# Reading an antibody interface on NADH dehydrogenase subunit E

The target is NADH dehydrogenase subunit E from Yoonia maricola, or possibly one domain of it. The site is a mostly helical surface with both hydrophobic and charged side chains, and the binder is an antibody Fv.

Target sequence: MKKLALTAVLTFATVISAGHLSAQTALKDVAKVRDGIIFVGMAYEISERCDSINARLFRGLNYLQSLRSHARDLGYSEAEIDAYINDDAEKDRLEGIARRQLADLGVIRGDEATYCSVGRAQMDANTRVGWLLR

Starting binder: VH: EVQLVESGGGLVQPGGSLRLSCAASGFDIRFYQIHWVRQAPGKGLEWVAYINTAIGSTSYADSVKGRFTISADTSKNTAYLQMNSLRAEDTAVYYCARDKGLLIFRLGLDYWGQGTLVTVSS VL: DIQMTQSPSSLSASVGDRVTITCRASQSISDKLAWYQQKPGKAPKLLIYSASSLQSGVPSRFSGSGSGTDFTLTISSLQPEDFATYYCQQNAYTPYTFGQGTKVEIK

Backbone model:
């Protein structure tokens, strides 16, 4: 093999490796995106089940858009991001995680008072979930 | 009060095109999904498409994919269904509807328009 | 595509009857099921969302149950205004398919 062919392969492999490392990390495993969607899901569940707590709609919108921007900054294409946000199986998985985290915080399904109590505690603690509520 | 009003239906020949409009009032389409659902005369309901402008998400039924395009103009609070390459089986009343779920969530279609009739015949 | 099969396709009942309509999904949809009522010449009306949650303004004689693949809409005591066609819809996975409908008629 010629030195130029080996150097070109290494340079190309470096670019492919950087692109493969970026492309090999699935969006579902990007913590900020995954956790952000879970927090939106938790806040939404609280606002839906507790009549006295409402979602902050513009905060939710801006936060979701910021998660999309974060994925873009990490080098994911618009097509990769679109495939992720349209992945119904992934949405179902993240909803399950959100419900489990609410249960760990003291939510009992069907019991509105527990949603309201957890929601107020999240707001008082100024968590990301609480920041999405009012 | 929440309201949806469809317009743009009519008679069109096979292979033709129509654009349906769904004017929303009483809520901001930036925070809700808008769906199109159709019903052929004497038949059941068929889901057609949705748009979620919050995240730039669209999806289509297989029967219309590649022929229909859903879009929205959030400054006019209006969604659209561009229907191309129309076929006789596209003849239906077309409803636009809102999903009550906020942002990325789906729960059920809580507000519907009155429907607009599209007839595709030679 | 997920097929949604309603049973029965039609039924006749009297005012005061308990009416049960079933909906079966061809694969699991967890609780992602909505029920609608439609009267002739009118748009559908949401009754139940998330399998069992009653929509605001819907009478408590309507209830929904089920999870996974098997779902039920129950009208505990049929009223004159309940004669209509009922549809289920899954909203778990696109396309968000409807059942074929169940027509409830006066006996």
């Amino acid at each position: 093999m010629k030195k130029l062919a080996l150097t070109a392969v290494l340079t190309f492999a470096t670019v492919i490796s950087a692109g493969h490392l970026s492309a090999q990390t699935a969006l579902k495993d990007v913590a900020k995106v995954r956790d952000g969607i879970i927090f939106v899901g938790m806040a939404y569940e609280i606002s839906e089940r507790c009549d006295s707590i409402n979602a902050r709609l513009f905060r939710g919108l801006n936060y979701l858009q910021s998660l999309r921007s974060h994925a873009r900054d990490l080098g994911y294409s618009e097509a990769e991001i679109d495939a992720y946000i349209n992945d119904d199986a992934e949405k179902d998985r993240l909803e399950g995680i959100a419900r489990r985290q609410l249960a760990d915080l003291g939510v009992i399904r069907g019991d509105e008072a527990t949603y309201c109590s957890v929601g107020r505690a999240q707001m008082d603690a100024n968590t990301r979930v609480g920041w999405l509520l009012r | 009060e929440v309201q949806l009003v469809e317009s743009g239906g009519g008679l069109v020949q096979p292979g033709g095109s129509l654009r349906l409009s769904c004017a929303a009032s009483g809520f901001d389409i930036r925070f809700y999904q808008i769906h199109w659902v159709r019903q052929a005369p004497g038949k059941g309901l068929e889901w057609v498409a949705y748009i979620n402008t919050a995240i730039g998400s669209t999806s289509y039924a297989d029967s219309v994919k590649g022929r229909f395009t859903i879009s929205a103009d959030t400054s006019k609070n209006t969604a659209y269904l561009q229907m191309n390459s129309l076929r006789a089986e596209d003849t239906a009343v077309y409803y636009c509807a809102r999903d009550k779920g906020l942002l990325i969530f789906r729960l059920g279609l809580d507000y519907w328009g009155q429907g607009t009739l599209v007839t595709v015949s030679s | 595509d997920i097929q949604m099969t309603q049973s029965p396709s039609s039924l006749s009942a009297s005012v005061g009857d308990r009416v049960t309509i079933t909906c079966r999904a061809s694969q699991s949809i967890s609780d992602k099921l909505a029920w609608y009522q439609q009267k002739p010449g009118k748009a559908p009306k949401l009754l139940i969302y998330s399998a069992s949650s009653l929509q605001s303004g819907v009478p408590s004689r309507f209830s929904g149950s089920g999870s996974g693949t098997d779902f039920t809409l129950t009208i505990s005591s049929l009223q004159p205004e309940d004669f209509a066609t009922y549809y289920c819809q899954q909203n778990a996975y696109t396309p968000y398919t409807f059942g074929q409908g169940t027509k409830v008629e006066i006996k």

All structures here are predicted, and each outcome comes from comparing computed interfaces, with nothing measured. Binder residues are marked HC (heavy chain) or LC (light chain), and unmarked residues are the target's. Numbering runs sequentially along each chain. Each design is built on the best one so far, called the reference, and compared with it.

## The heavy chain around L61

The first design combines HC R30Y + LC S50T. HC R30 lies against F58 and L61, while LC S50 has no consistent partner. Predicted effect on affinity: strongly detrimental.

Neither new side chain can be placed reliably, so contacts cannot explain the loss or say which mutation causes it.

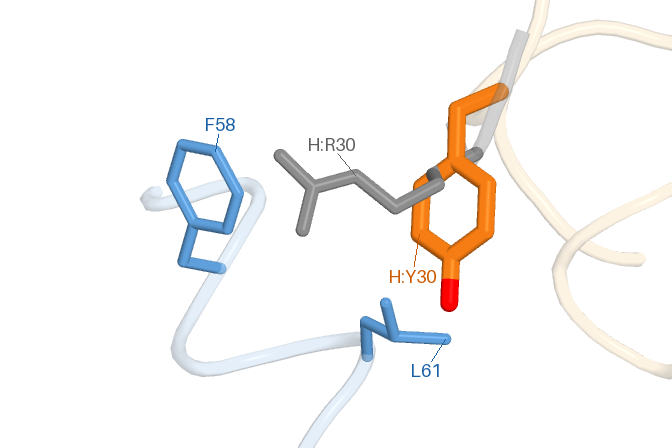
HC R30Y, with the old side chain in gray, the new one in orange, and target residues F58 and L61 in blue. In every panel, a dashed line is a polar contact in that particular model; some don't hold up in repeat predictions, and the text doesn't count them.

Next is HC F31L + LC S53W. HC F31 touches L57, F58 and L61, and LC S53 makes no lasting contact. For this variant, we'd expect weaker binding than the reference's.

The leucine keeps the same partners and the tryptophan reaches R49, but HC I104 loses L64. Leucine may cover this hydrophobic patch less fully than an aromatic ring, though either mutation could be responsible.

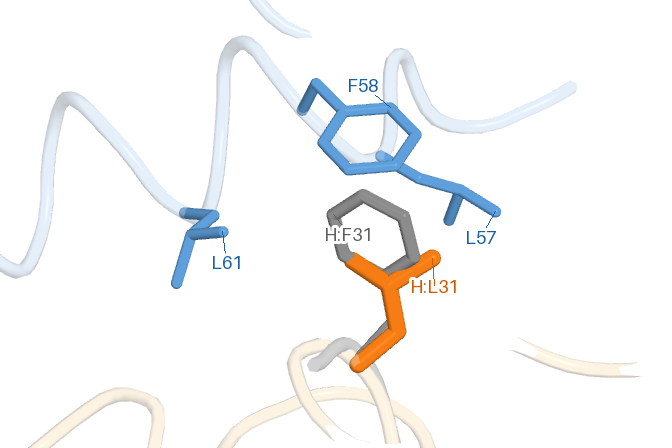
HC F31L beside L57, F58 and L61.

The binder is then altered by HC I55V + HC L103I. HC I55 touches L64 and I85 and has a backbone hydrogen bond with R68, while HC L103 rests on G60, L61 and L64. The modelled grip loosens.

The valine retains R68 and I85, the new isoleucine touches only L64, and HC I104 again leaves L64. Isoleucine branches nearer the backbone than leucine, which may fit the surface at G60 poorly, but its effect is not isolated.

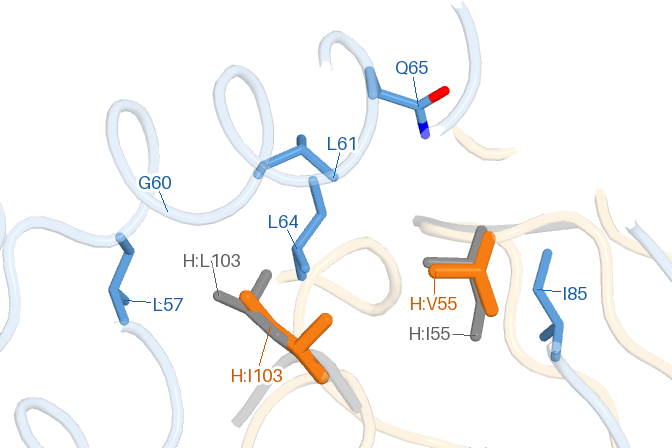
HC I55V + HC L103I with G60, L61, L64 and I85.

## The charged surface around E48 and R49

LC S50W puts a large ring where serine has no regular contact. Effect on affinity: none expected.

The tryptophan lies against E45, E48 and R49, while HC Y50 loses its hydrogen bond to N86. Gain and loss may cancel, and the mutation is not kept.

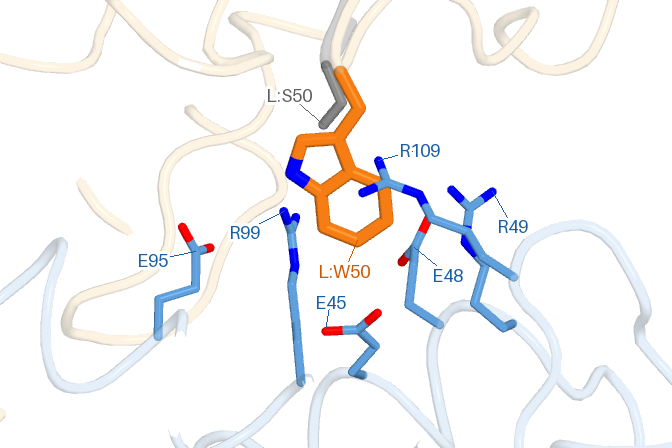
LC S50W near E45, E48 and R49.

LC S53G removes another serine side chain without a steady partner. We'd expect binding on par with the reference's.

Glycine finds no partner either, which probably explains the indifference. The starting binder remains the reference.

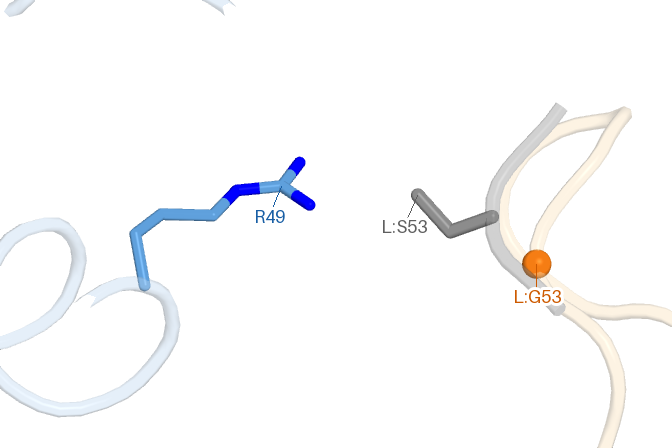
LC S53G and target R49.

The next alteration is HC L107K + LC T94S. HC L107, in CDR-H3, only grazes Y44 and E48, and LC T94 has a backbone hydrogen bond with D88. The predicted grip tightens, and both mutations enter the reference.

The lysine forms salt bridges with E45 and E48, despite nearby R49 and R99. The serine preserves the backbone bond, LC Y96 gains a hydrogen bond to D88, and HC I104 loses L64. Matching the glutamates with a positive charge is the likeliest benefit, though the serine may contribute.

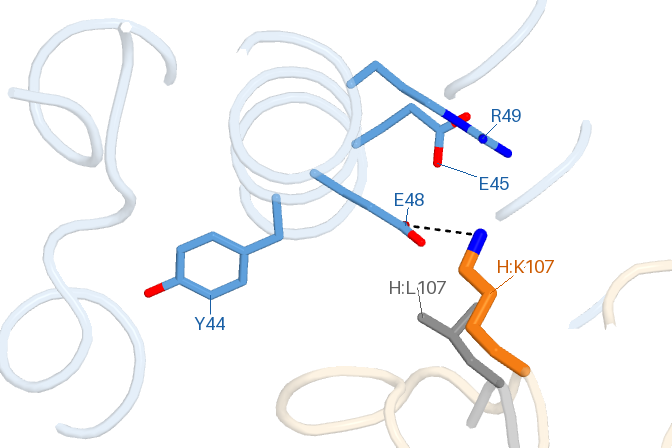
HC L107K among Y44, E45, E48 and R49.

HC K107R then replaces the lysine that bridges E45 and E48. Computed effect on affinity: beneficial, making this the new reference.

Arginine keeps both bridges, adds one to E95, and lies against Y44 and E48, still close to R99. Elsewhere, HC I104 regains L64 and LC D31 pairs with R109. This mutation stands alone, so it earns the credit. Its broad guanidinium group probably spans the acidic cluster better than lysine's single amine.

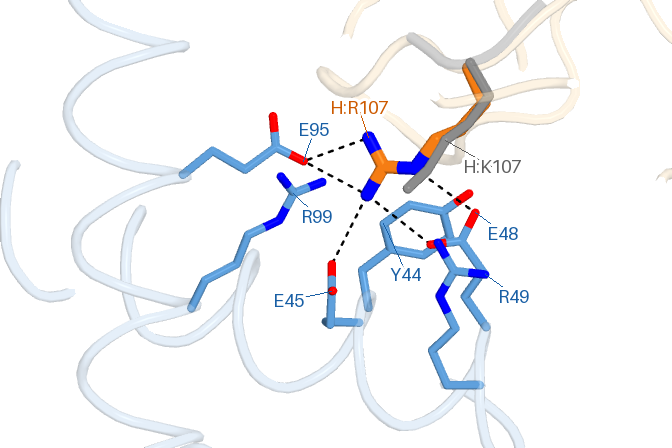
HC K107R with Y44, E45, E48, E95 and R99.

## The R109 loop and the heavy-chain contacts

In HC I55V + LC S52D, the isoleucine starts with its I85 contact and R68 backbone bond, and the serine with no stable contact. We'd expect stronger binding than the reference's, so both mutations carry forward.

The valine keeps I85 but loses R68. The aspartate forms a salt bridge with R109, in a target loop, and LC S50 gains a backbone hydrogen bond with that same residue. The new charge pair is the plausible source of the gain. HC I55V has now appeared in both a gain and a loss, so its own effect is unresolved.

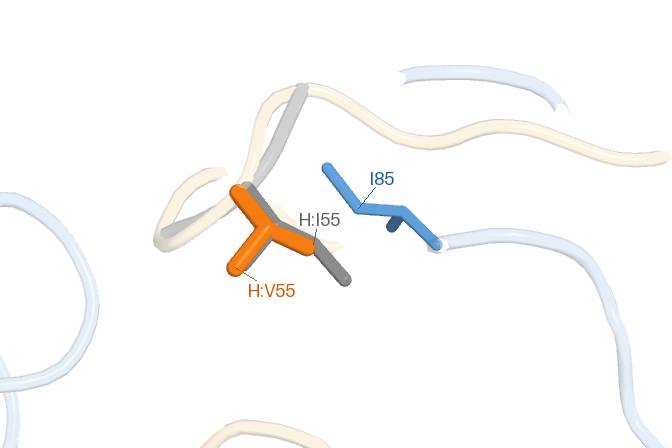
HC I55V next to I85.

The binder next takes HC R30W + HC R107V. In the reference, HC R30 touches F58, and HC R107 bridges E45, E48 and E95. The modelled grip loosens sharply.

Tryptophan touches L61 instead, and valine reaches only Y44. HC L103 also loses L61, HC I104 loses L64, and LC S30 loses a hydrogen bond to D92. Removing the salt bridges is the obvious suspect. However, both designs with an aromatic at HC 30 fare very poorly, so that mutation may share the blame.

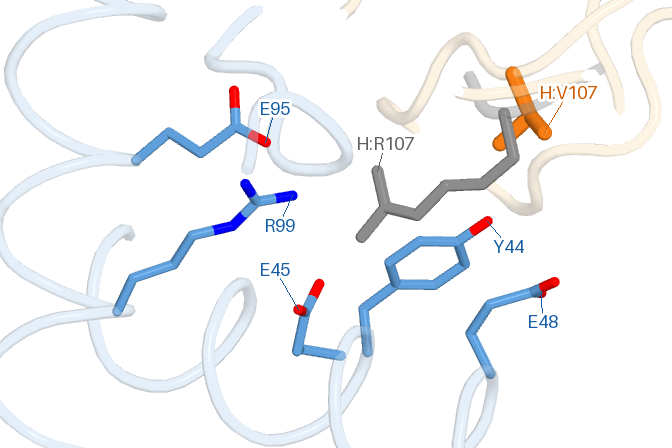
HC R107V with Y44, E45, E48 and E95.

HC K100R + LC D52F changes a lysine with no steady partner and the aspartate paired with R109. Predicted effect on affinity: detrimental.

The new arginine just brushes Y44 and E48. Phenylalanine rests against R109, but the salt bridge and the LC S50 backbone bond are gone. This suggests R109 is better met by a charge than a ring, although HC K100R could also carry a cost.

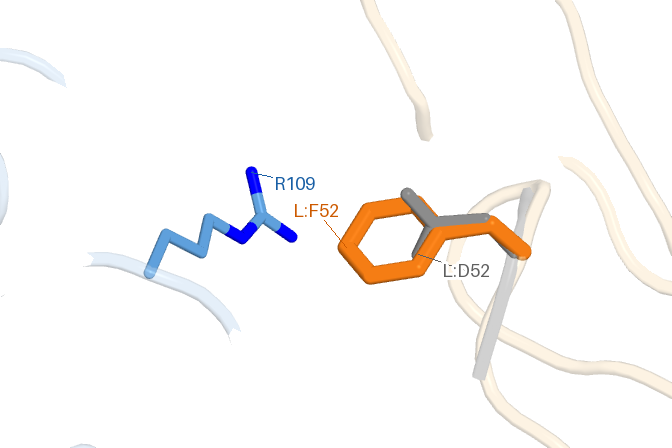
LC D52F beside R109.

## The helices bearing E95 and Y44

LC K32R replaces a lysine that pairs with E95 and sits near R99. We'd expect this variant to bind about as well as the reference.

Arginine lies against E95 and bridges both it and D92, but remains near the like charge of R99. Repulsion or the cost of shedding water may offset the added bridge. The lysine stays.

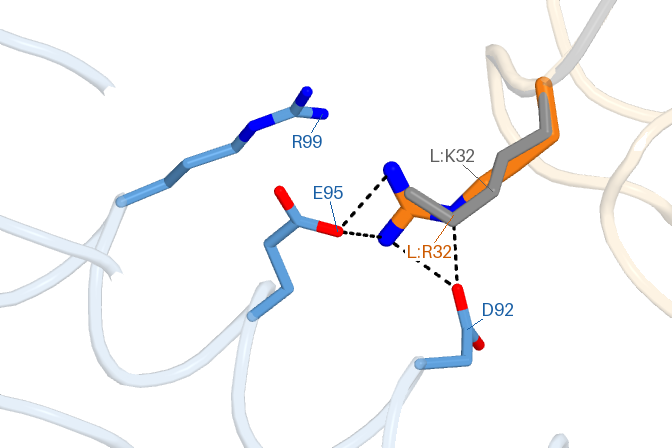
LC K32R with D92, E95 and R99.

HC L102I + LC S94G alters a leucine touching Y44 and L57 and a serine with a backbone bond to D88. The predicted grip stays as it was, and neither mutation is kept.

All those contacts survive. The hydrophobic spot appears to accept either isomer, and a backbone bond need not depend on the side chain, consistent with threonine, serine and glycine all making it.

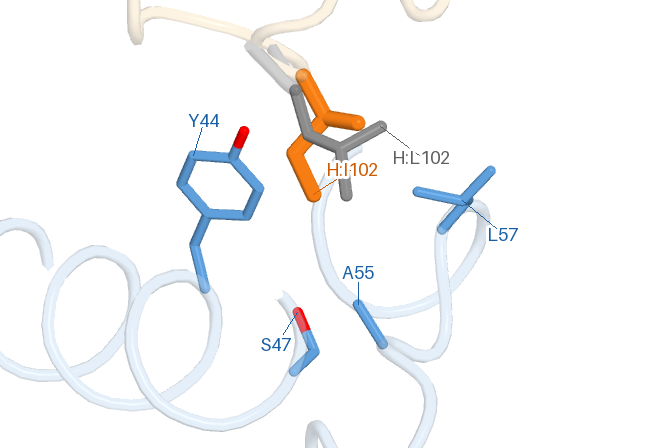
HC L102I near Y44, S47, A55 and L57.

HC F105W enlarges a ring that sits on V40, G41 and Y44. Effect on affinity: none expected.

Tryptophan keeps G41 and Y44, gives up V40, and reaches I37, K91 and E95, while HC I104 loses L64. The larger ring seems to redistribute packing without improving it, so phenylalanine stays.

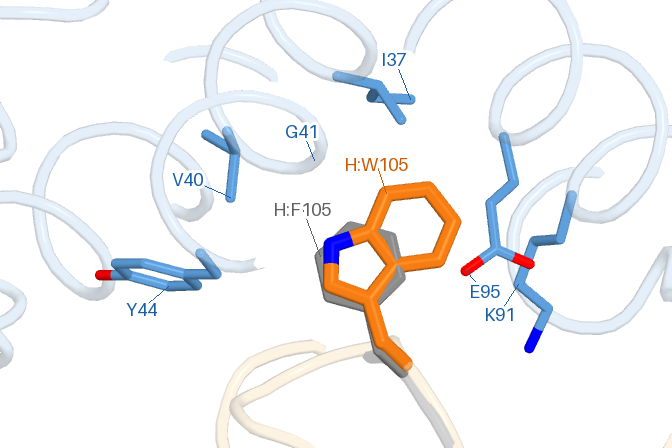
HC F105W among I37, V40, G41, Y44, K91 and E95.

## The rim at N86

HC Y50F removes the hydroxyl from a tyrosine that, in this reference, only skims N86. We'd expect binding on par with the reference's.

Phenylalanine makes no consistent contact, suggesting that the hydroxyl contributes little here. The reference is unchanged.

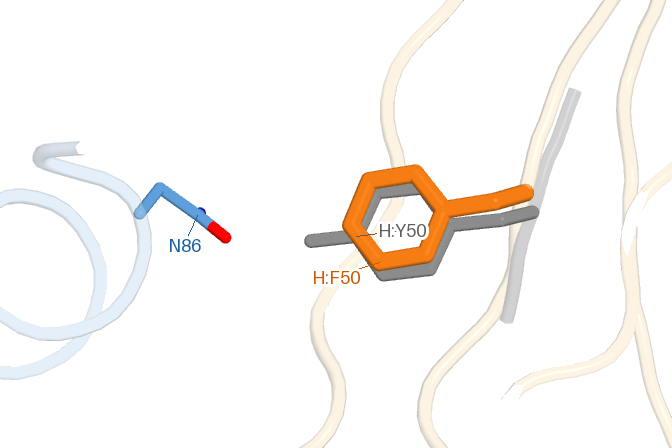
HC Y50F near N86.

## The whole interface

The best design carries HC I55V + HC L107R + LC S52D + LC T94S and is predicted to bind far better than the starting binder.

Its sequence: VH: EVQLVESGGGLVQPGGSLRLSCAASGFDIRFYQIHWVRQAPGKGLEWVAYINTAVGSTSYADSVKGRFTISADTSKNTAYLQMNSLRAEDTAVYYCARDKGLLIFRRGLDYWGQGTLVTVSS VL: DIQMTQSPSSLSASVGDRVTITCRASQSISDKLAWYQQKPGKAPKLLIYSADSLQSGVPSRFSGSGSGTDFTLTISSLQPEDFATYYCQQNAYSPYTFGQGTKVEIK

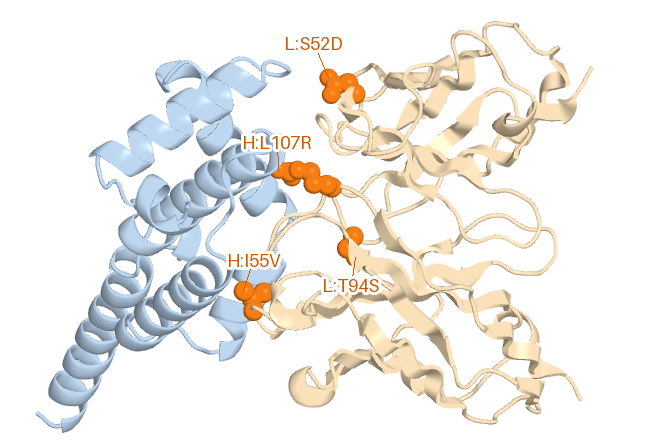
The final complex, with the target in pale blue, the binder in pale orange, and side chains that differ from the start as orange spheres.

The predictions favor matching charges on the polar part of this site. The clearest case is arginine at HC 107, facing E45, E48 and E95. Aspartate at LC 52, facing R109, also looks favorable, though it is only tested alongside other mutations. Around them, LC D31 pairs with R99 and R109, LC K32 with E95, and HC R106 with D88, while LC Y93 and LC Y96 hydrogen-bond to D92 and D88, respectively.

On the hydrophobic part, the models favor keeping phenylalanine at HC 31 and leucine at HC 103 over the stretch from L57 to L64, with an aliphatic side chain at HC 102 and an aromatic at HC 105 against Y44. Extra bulk at LC 50 or HC 105 brings no predicted gain. With the caution that each comes from a paired change, the mutations to avoid are aromatics at HC 30, leucine at HC 31, isoleucine at HC 103, and hydrophobic replacements for the charges at HC 107 and LC 52.